# Editing a nanobody against a Sphingomonas Nif11 family protein

The target is a Nif11 family protein from an unclassified Sphingomonas.

Target sequence, possibly a single domain: MSLANALRFLEQLERDSVLRSELAQLAGTTDLSRVAGFASDHGFPCVAPELRQAWRKRRMLQAAVEHAARIQANKPIA

Starting nanobody, numbered sequentially like the target: QVQLVESGGGLVQAGGSLRLSCAASGSLPIIFESGWYRQAPGKQRELVAAIDDEGSLTYADSVKGRFTLSRDNAKNTVYLQMNSLKPEDTAVYYCNVETLRPYWGQGTQVTVSS

A model of the two together, with the target as the first chain:
Amino acid sequence: MSLANALRFLEQLERDSVLRSELAQLAGTTDLSRVAGFASDHGFPCVAPELRQAWRKRRMLQAAVEHAARIQANKPIA
Amino acid sequence: QVQLVESGGGLVQAGGSLRLSCAASGSLPIIFESGWYRQAPGKQRELVAAIDDEGSLTYADSVKGRFTLSRDNAKNTVYLQMNSLKPEDTAVYYCNVETLRPYWGQGTQVTVSS
């Protein structure tokens, strides 16, 4: 179990549409323990707190990139 | 892809109530946080209410005690019950769902007349 595995899982989900679809069939839930179980079954052993922490790290980076792009498109958010 | 379907906005007199709904069309693989933001003309978008994956709620100070955010996990739907509405609540309200990336609704106008 590790934060690194959680980060790799989220990264894989971003570029693997089949994996995203399989995860979605678990009935799109806010229960991160079920998501961590799915990740662990797919070679990314982690626990729910690690997924949450990994998401926070990735979201901060993604928000910075999207903000820069939105400034250029003259839209503040959304 | 996923689209957020918003409903419940409109025109209401001060002191009145509205209930906003936001449902995802399609499957969302992971939901970390859901909520509502609003933007009045000439102002920055501000958080109104959010609920995270553990059920922890956050409200803007200006709406505490008047607005209630709830979530139906079985339907992947969030609701914003807005009571005791004031003209200052007039804004476009945007649903936000945080997954691997942020998703935003198209916005629904809420107008509170005095």

None of these binders was made or assayed, so every structure and binding effect described here is a prediction.

## The three CDR loops

The first variant combined I30V in CDR1, D52T in CDR2 and R101H in CDR3, and was predicted to improve binding. Val30 kept the isoleucine's contact with target Val35 but no longer reached Leu23. Binder position 52 had no stable target contact before or after. Unlike the arginine, His101 lay against target Glu14 and hydrogen-bonded to it, while binder Ile31 gained a backbone-to-backbone hydrogen bond with target Thr29. No single edit could be credited, and all three entered the working design.

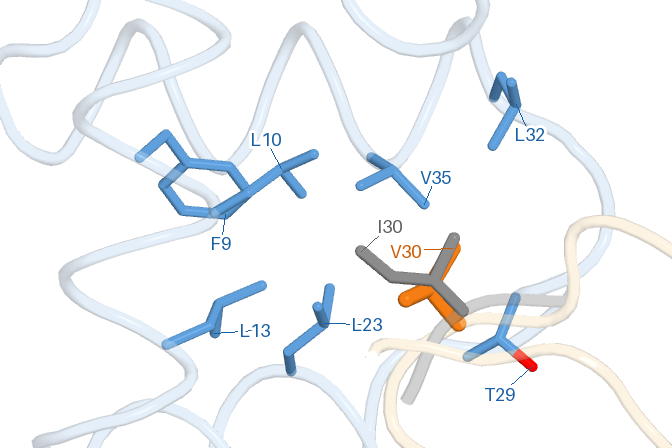
I30V near target Leu23 and Val35, with the old side chain in gray, the new one in orange and target residues in blue. Throughout, dashed lines are the polar contacts of just the one model drawn; the discussion ignores those that don't recur across predictions.

H101G left predicted binding essentially unchanged. Glycine gave up the histidine's hydrogen bond and packing with target Glu14, and binder Leu100 exchanged its contact with target Leu10 for one with Glu14. The histidine's bond was apparently dispensable, or offset by this rearrangement. The working design kept His101.

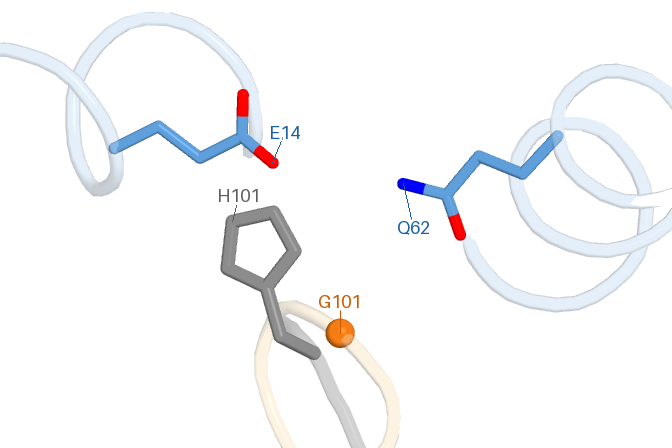
H101G with target Glu14 and Gln62.

Together, P29D, E54W and P102D, one in each loop, were predicted to impair binding severely. Binder Pro29 had rested against target Arg20 and Leu23, Glu54 had formed a salt bridge with target Arg52, and Pro102 had touched target Arg59. The variant could not be placed reliably on the target. Replacing two prolines may have loosened the loops, but the edits could not be judged separately.

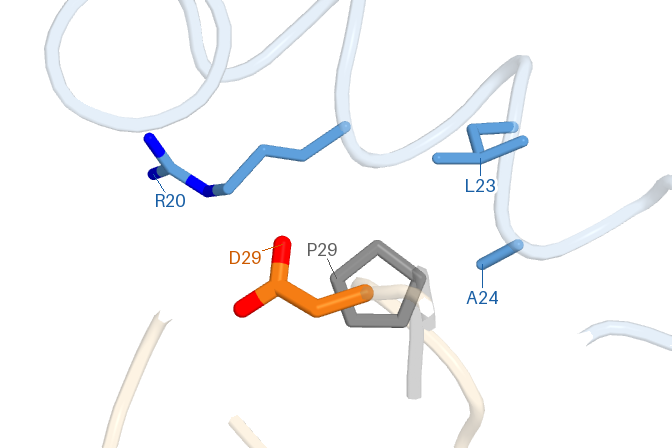
P29D, laid onto the earlier design's pose, near target Arg20, Leu23 and Ala24.

With E54Q alone, predicted binding stayed about level. The similarly shaped but neutral glutamine still lay against target Arg52, without the salt bridge. That charge pair therefore seemed to add little, perhaps because binder Asp53 also paired with Arg52. Glu54 was retained.

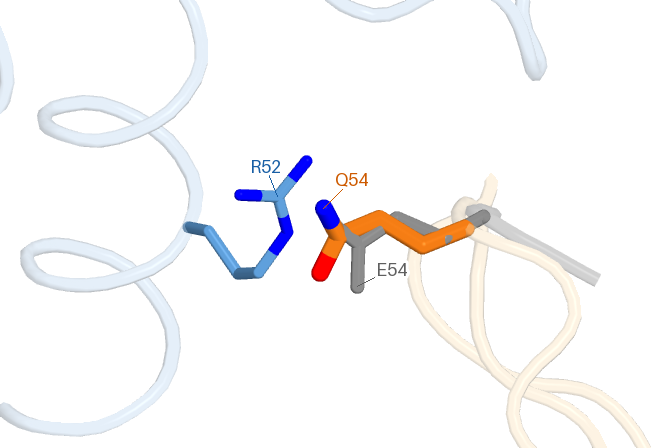
E54Q beside target Arg52.

## CDR1 and CDR3 around target Trp55 and Ala24

The CDR3 edit T99V was predicted to impair binding greatly. Binder Thr99 had hydrogen-bonded to target Trp55 through its backbone, which valine could in principle also do, yet no dependable model of the complex emerged. Valine has nearly threonine's shape, with a methyl in place of the hydroxyl. The contacts did not explain the loss, though the hydroxyl may help shape the loop.

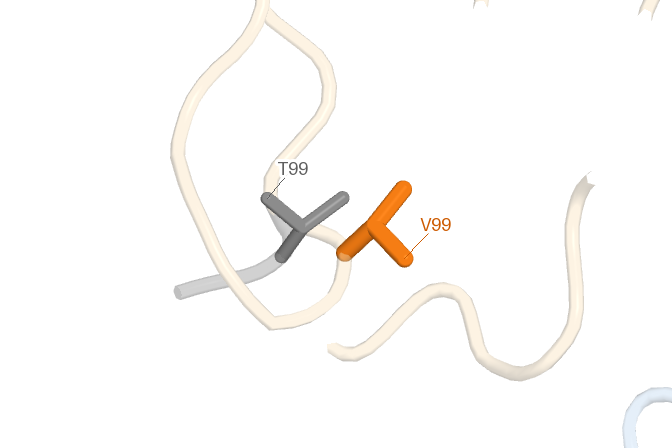
T99V, with no target residue close enough to be drawn.

A large impairment of binding was predicted for F32H in CDR1. The binder's Phe32 had sat against target Leu32 and Trp55, and with histidine the binding position became uncertain. A smaller, polar ring is probably a poor match for such hydrophobic neighbors.

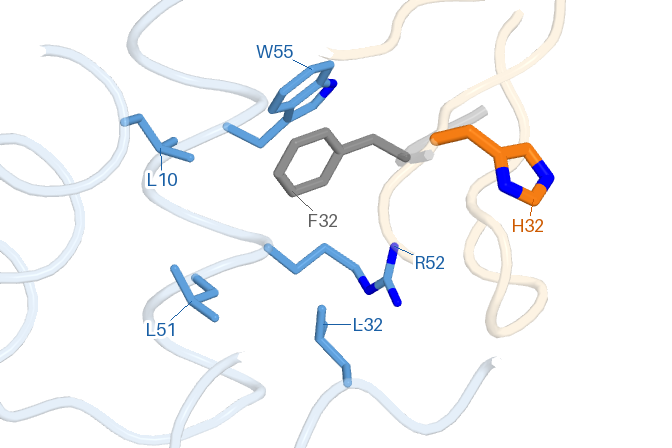
F32H among target Leu10, Leu32, Leu51 and Trp55.

L28I, earlier in CDR1, was predicted to improve binding. Leucine and isoleucine alike only grazed target Ala24 and Thr29, and elsewhere binder Leu100 lost its contact with target Leu10, so the contacts offered no explanation. Isoleucine branches closer to the backbone and may have steadied the loop. Ile28 joined the working design.

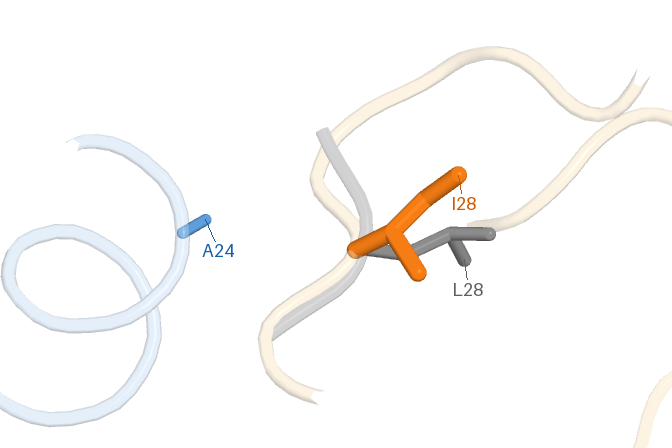
L28I near target Ala24.

Back in CDR3, T99I was predicted to impair binding sharply. The arrangement in which the backbone of binder Thr99 bonded to target Trp55 gave way to an unreliable model. Isoleucine and valine both keep threonine's branching and lack its hydroxyl, which strengthened the inference that the polar group matters.

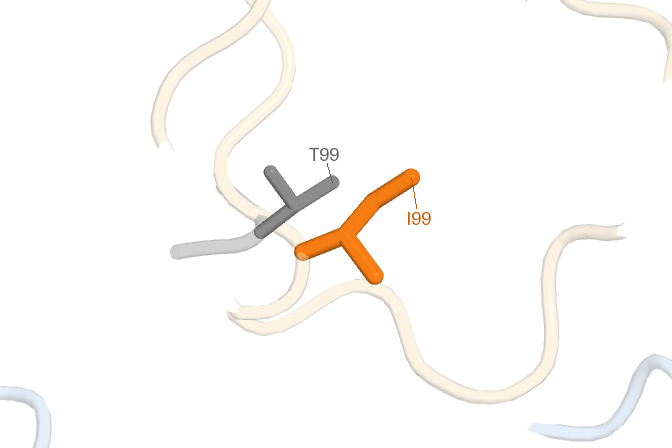
T99I, with no target residue within drawing range.

## Contacts along the target's helices

The variant carrying F32L, D53S and L100Y was predicted to impair binding heavily. In the working design, binder Phe32 met target Leu10, Leu32 and Trp55. Asp53 touched target Leu32 and formed a salt bridge with Arg52, and Leu100 lay against target Leu13 and Arg20. The variant had no trustworthy placement. It had lost a ring, lost a charge and gained bulk all at once, and any of these could have contributed.

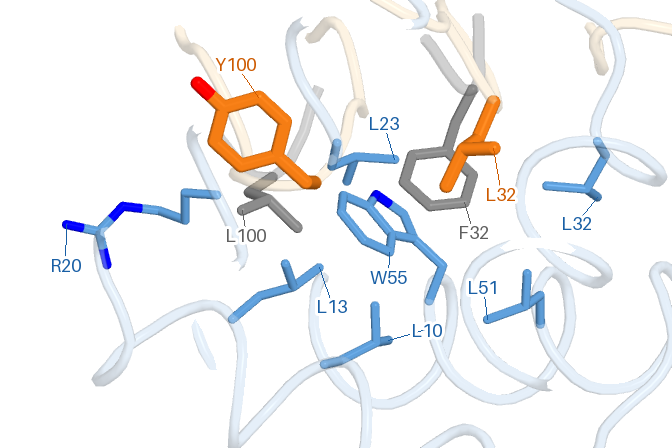
L100Y and F32L with target Leu10, Leu13, Arg20, Leu32 and Trp55.

Combining P29Q, E33L and D53K was predicted to impair binding markedly. Binder Pro29 had contacted target Leu23, Glu33 had leaned on target Trp55, and Asp53 had paired with target Arg52. How the variant would sit was unclear. Lysine would put a positive charge beside that arginine, a plausible source of repulsion, but this edit was never tried alone.

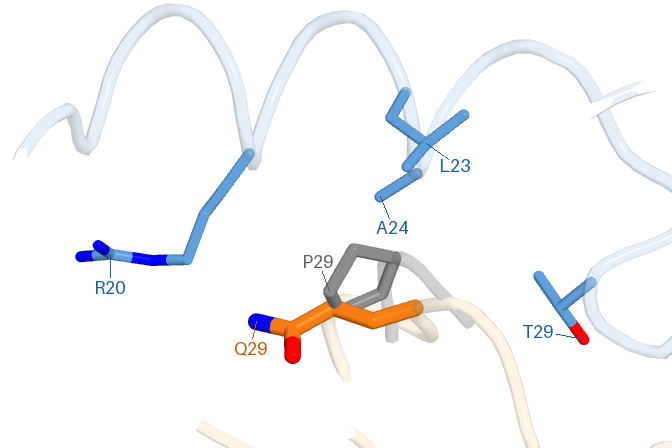
P29Q, laid onto the earlier design's pose, near target Arg20, Leu23 and Thr29.

L100M made little difference to predicted binding. Methionine reached target Leu13 and Arg20 just as leucine had, suggesting that a flexible nonpolar chain of similar volume could do the same job. The working design stayed as it was.

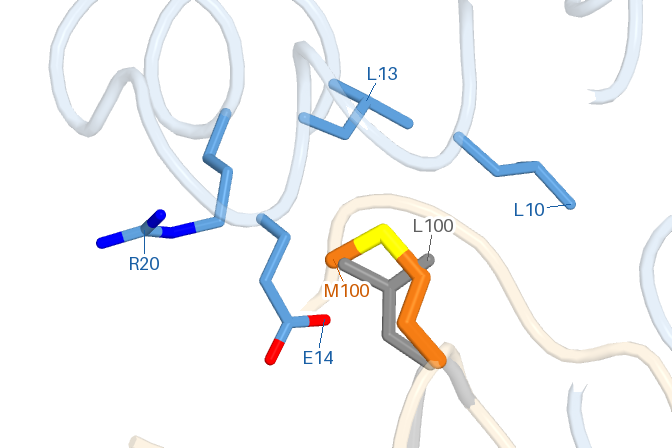
L100M near target Leu10, Leu13, Glu14 and Arg20.

I28L, V30I and L100V together were predicted to impair binding. The first two restored starting residues: binder Leu28 only brushed target Ala24, and Ile30 touched target Leu32 as well as Val35. Val100 kept target Leu13 but traded Arg20 for Leu10. Binder Glu33 replaced Glu98 in a salt bridge with target Arg59, and His101 lost its hydrogen bond to target Glu14. With so much shifting, the cause was unclear, and the variant was set aside.

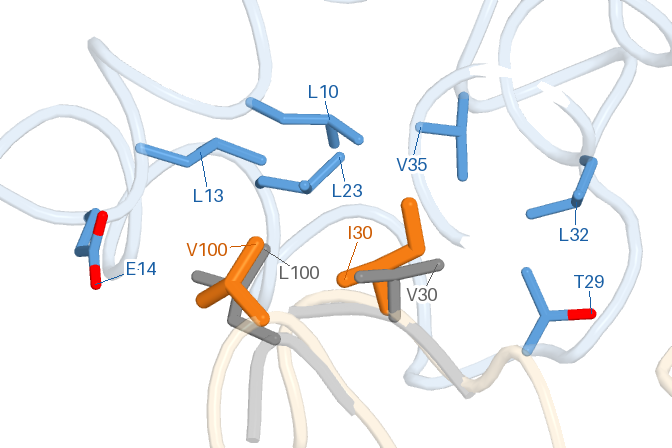
L100V and V30I with target Leu10, Leu13, Leu32 and Val35.

L100V on its own was predicted to improve binding. The shorter valine kept target Leu13 and Arg20 and added Glu14. CDR1 made new contacts too, Ile28 and Ile31 with target Thr29, and Pro29 with target Arg20. A compact side chain may have let both loops settle closer.

The gain came even though binder Glu98 lost its salt bridge with target Arg59 and His101 lost its earlier hydrogen bond to target Glu14. The previous variant had shared those losses, so its setback pointed to I28L, V30I or both. Val100 was carried into the working design.

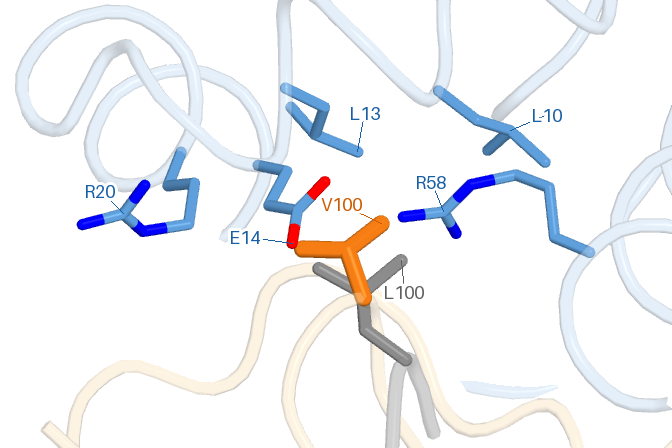
L100V with target Leu13, Glu14 and Arg20.

## CDR1, from Ser27 to Phe32

For P29T, the prediction was impaired binding. The new threonine kept the proline's contacts with target Arg20 and Leu23 and added Ala24, while binder Thr99 regained a backbone hydrogen bond to target Trp55. These additions did not account for the outcome. Proline's ring restricts the backbone, and that rigidity may have been worth more than the extra contacts.

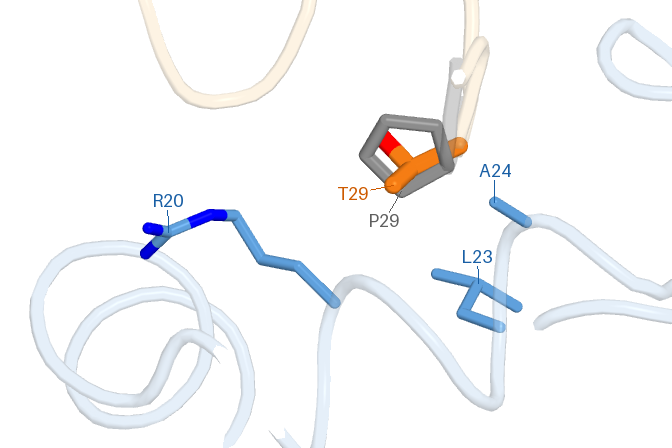
P29T beside target Arg20, Leu23 and Ala24.

S27R was predicted to impair binding. Binder Ser27 had only skimmed target Ser21 and Ala24, whereas arginine lay against Ala24 but formed no salt bridge. A long, charged side chain may cost more to confine at this edge than the contact repays.

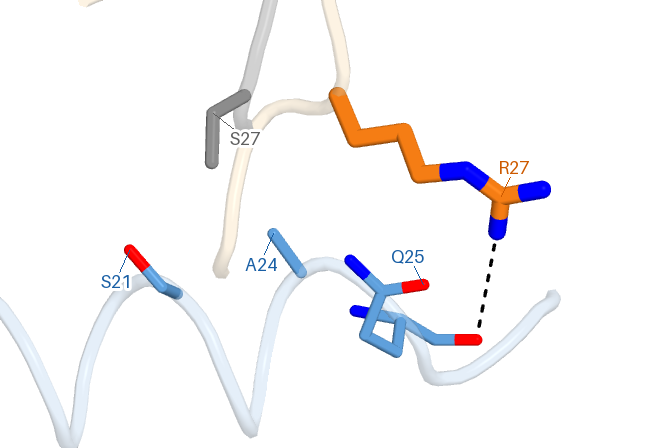
S27R near target Ser21, Ala24 and Gln25.

I31G was predicted to impair binding drastically. Binder Ile31 had nestled against Thr29 and Thr30 in a target loop and made a backbone-to-backbone hydrogen bond with Thr29. The glycine variant yielded no reliable complex. Glycine has the backbone groups for that bond, but removing the side chain probably cost both packing and the stiffness that aligned them.

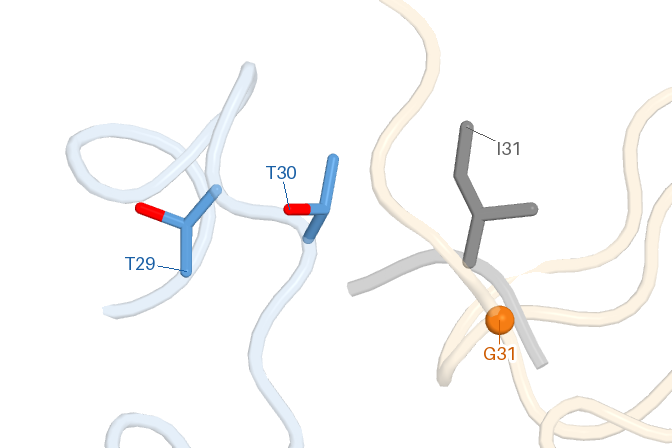
I31G beside target Thr29 and Thr30.

Applied together, I28P, P29L and F32W were predicted to impair binding severely. They replaced the binder residues facing, respectively, target Thr29, the Arg20 and Leu23 pair, and the patch of Leu10, Leu32 and Trp55. The resulting placement was too uncertain to interpret. Moving the proline could have reshaped CDR1, and tryptophan could have been too large, but neither effect was isolated.

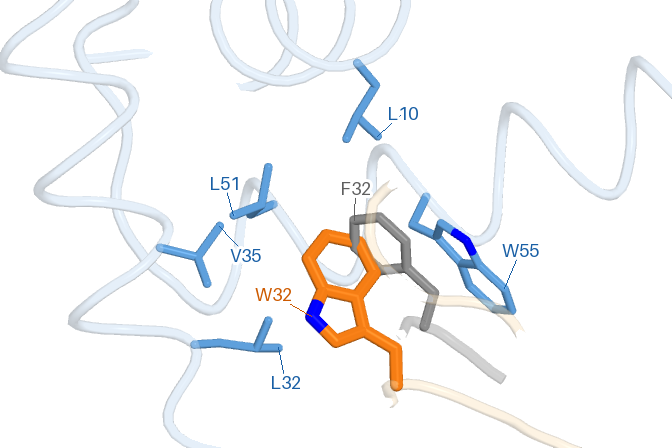
F32W among target Leu10, Leu32, Val35 and Trp55.

By itself, F32L was predicted to impair binding greatly. The leucine still touched target Leu32 and Trp55 but lost Leu10, and the nanobody shifted. CDR1 gave up the contact of Ile28 with target Thr29, that of Pro29 with target Arg20, and Ile31's backbone hydrogen bond. New contacts in CDR3 did not compensate, although Glu98 bonded to target Trp55 and Arg59 and Val100 reached target Leu10. Taken with F32H, this suggested that the site needs both phenylalanine's broad ring and its nonpolar character.

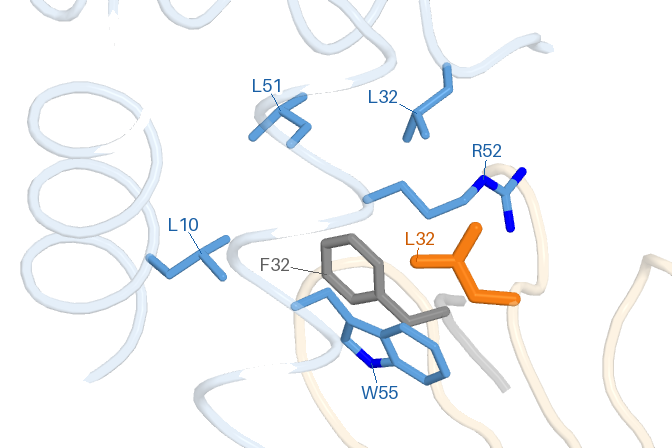
F32L among target Leu10, Leu32, Leu51 and Trp55.

## What this target wants from a binder

The best design overall carried L28I, I30V, D52T, L100V and R101H. It had a confidently modelled interface and was predicted to bind far better than the starting nanobody.

Final sequence: QVQLVESGGGLVQAGGSLRLSCAASGSIPVIFESGWYRQAPGKQRELVAAITDEGSLTYADSVKGRFTLSRDNAKNTVYLQMNSLKPEDTAVYYCNVETVHPYWGQGTQVTVSS

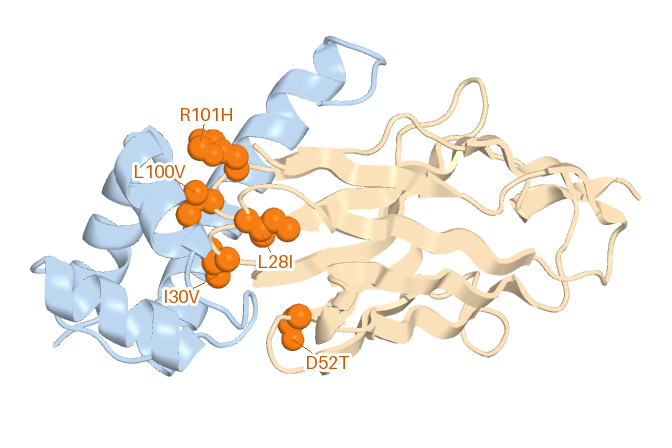
The final complex, with the target in pale blue, the binder in pale orange and side chains that differ from the start as orange spheres.

The predictions favored a largely nonpolar CDR1, with Phe32 against target Leu10, Leu32 and Trp55, and Ile31 along target Thr29 and Thr30. Beside them, they preferred Ile28 to leucine and a rigid Pro29 against target Arg20 and Leu23. Val30 covered target Val35, though its own contribution was never isolated.

In CDR3, they favored the hydroxyl-bearing Thr99, even without a steady target contact in the final model, and a compact Val100 against target Leu13, Glu14 and Arg20. His101 ended up bonded to the backbone of target Glu14, but had earlier proved replaceable.

Acidic binder residues faced the target's arginines: Glu33 paired with Arg59, Asp53 with Arg52, and Glu54 with Arg52 and Arg56. Glu54's charge appeared optional when tested, while Glu33 and Asp53 were changed only alongside other edits. Framework residues completed the interface, with Tyr37 and Asn76 hydrogen-bonding to target Arg59 and Thr29, respectively, and Trp104 touching target Ala78.

The predictions argued against shrinking binder position 32 or making it polar, removing the side chain at 31, putting a branched nonpolar residue at 99, replacing Pro29 with threonine, or placing arginine at 27. They favored small changes in nonpolar shape around an intact Ile31 and Phe32.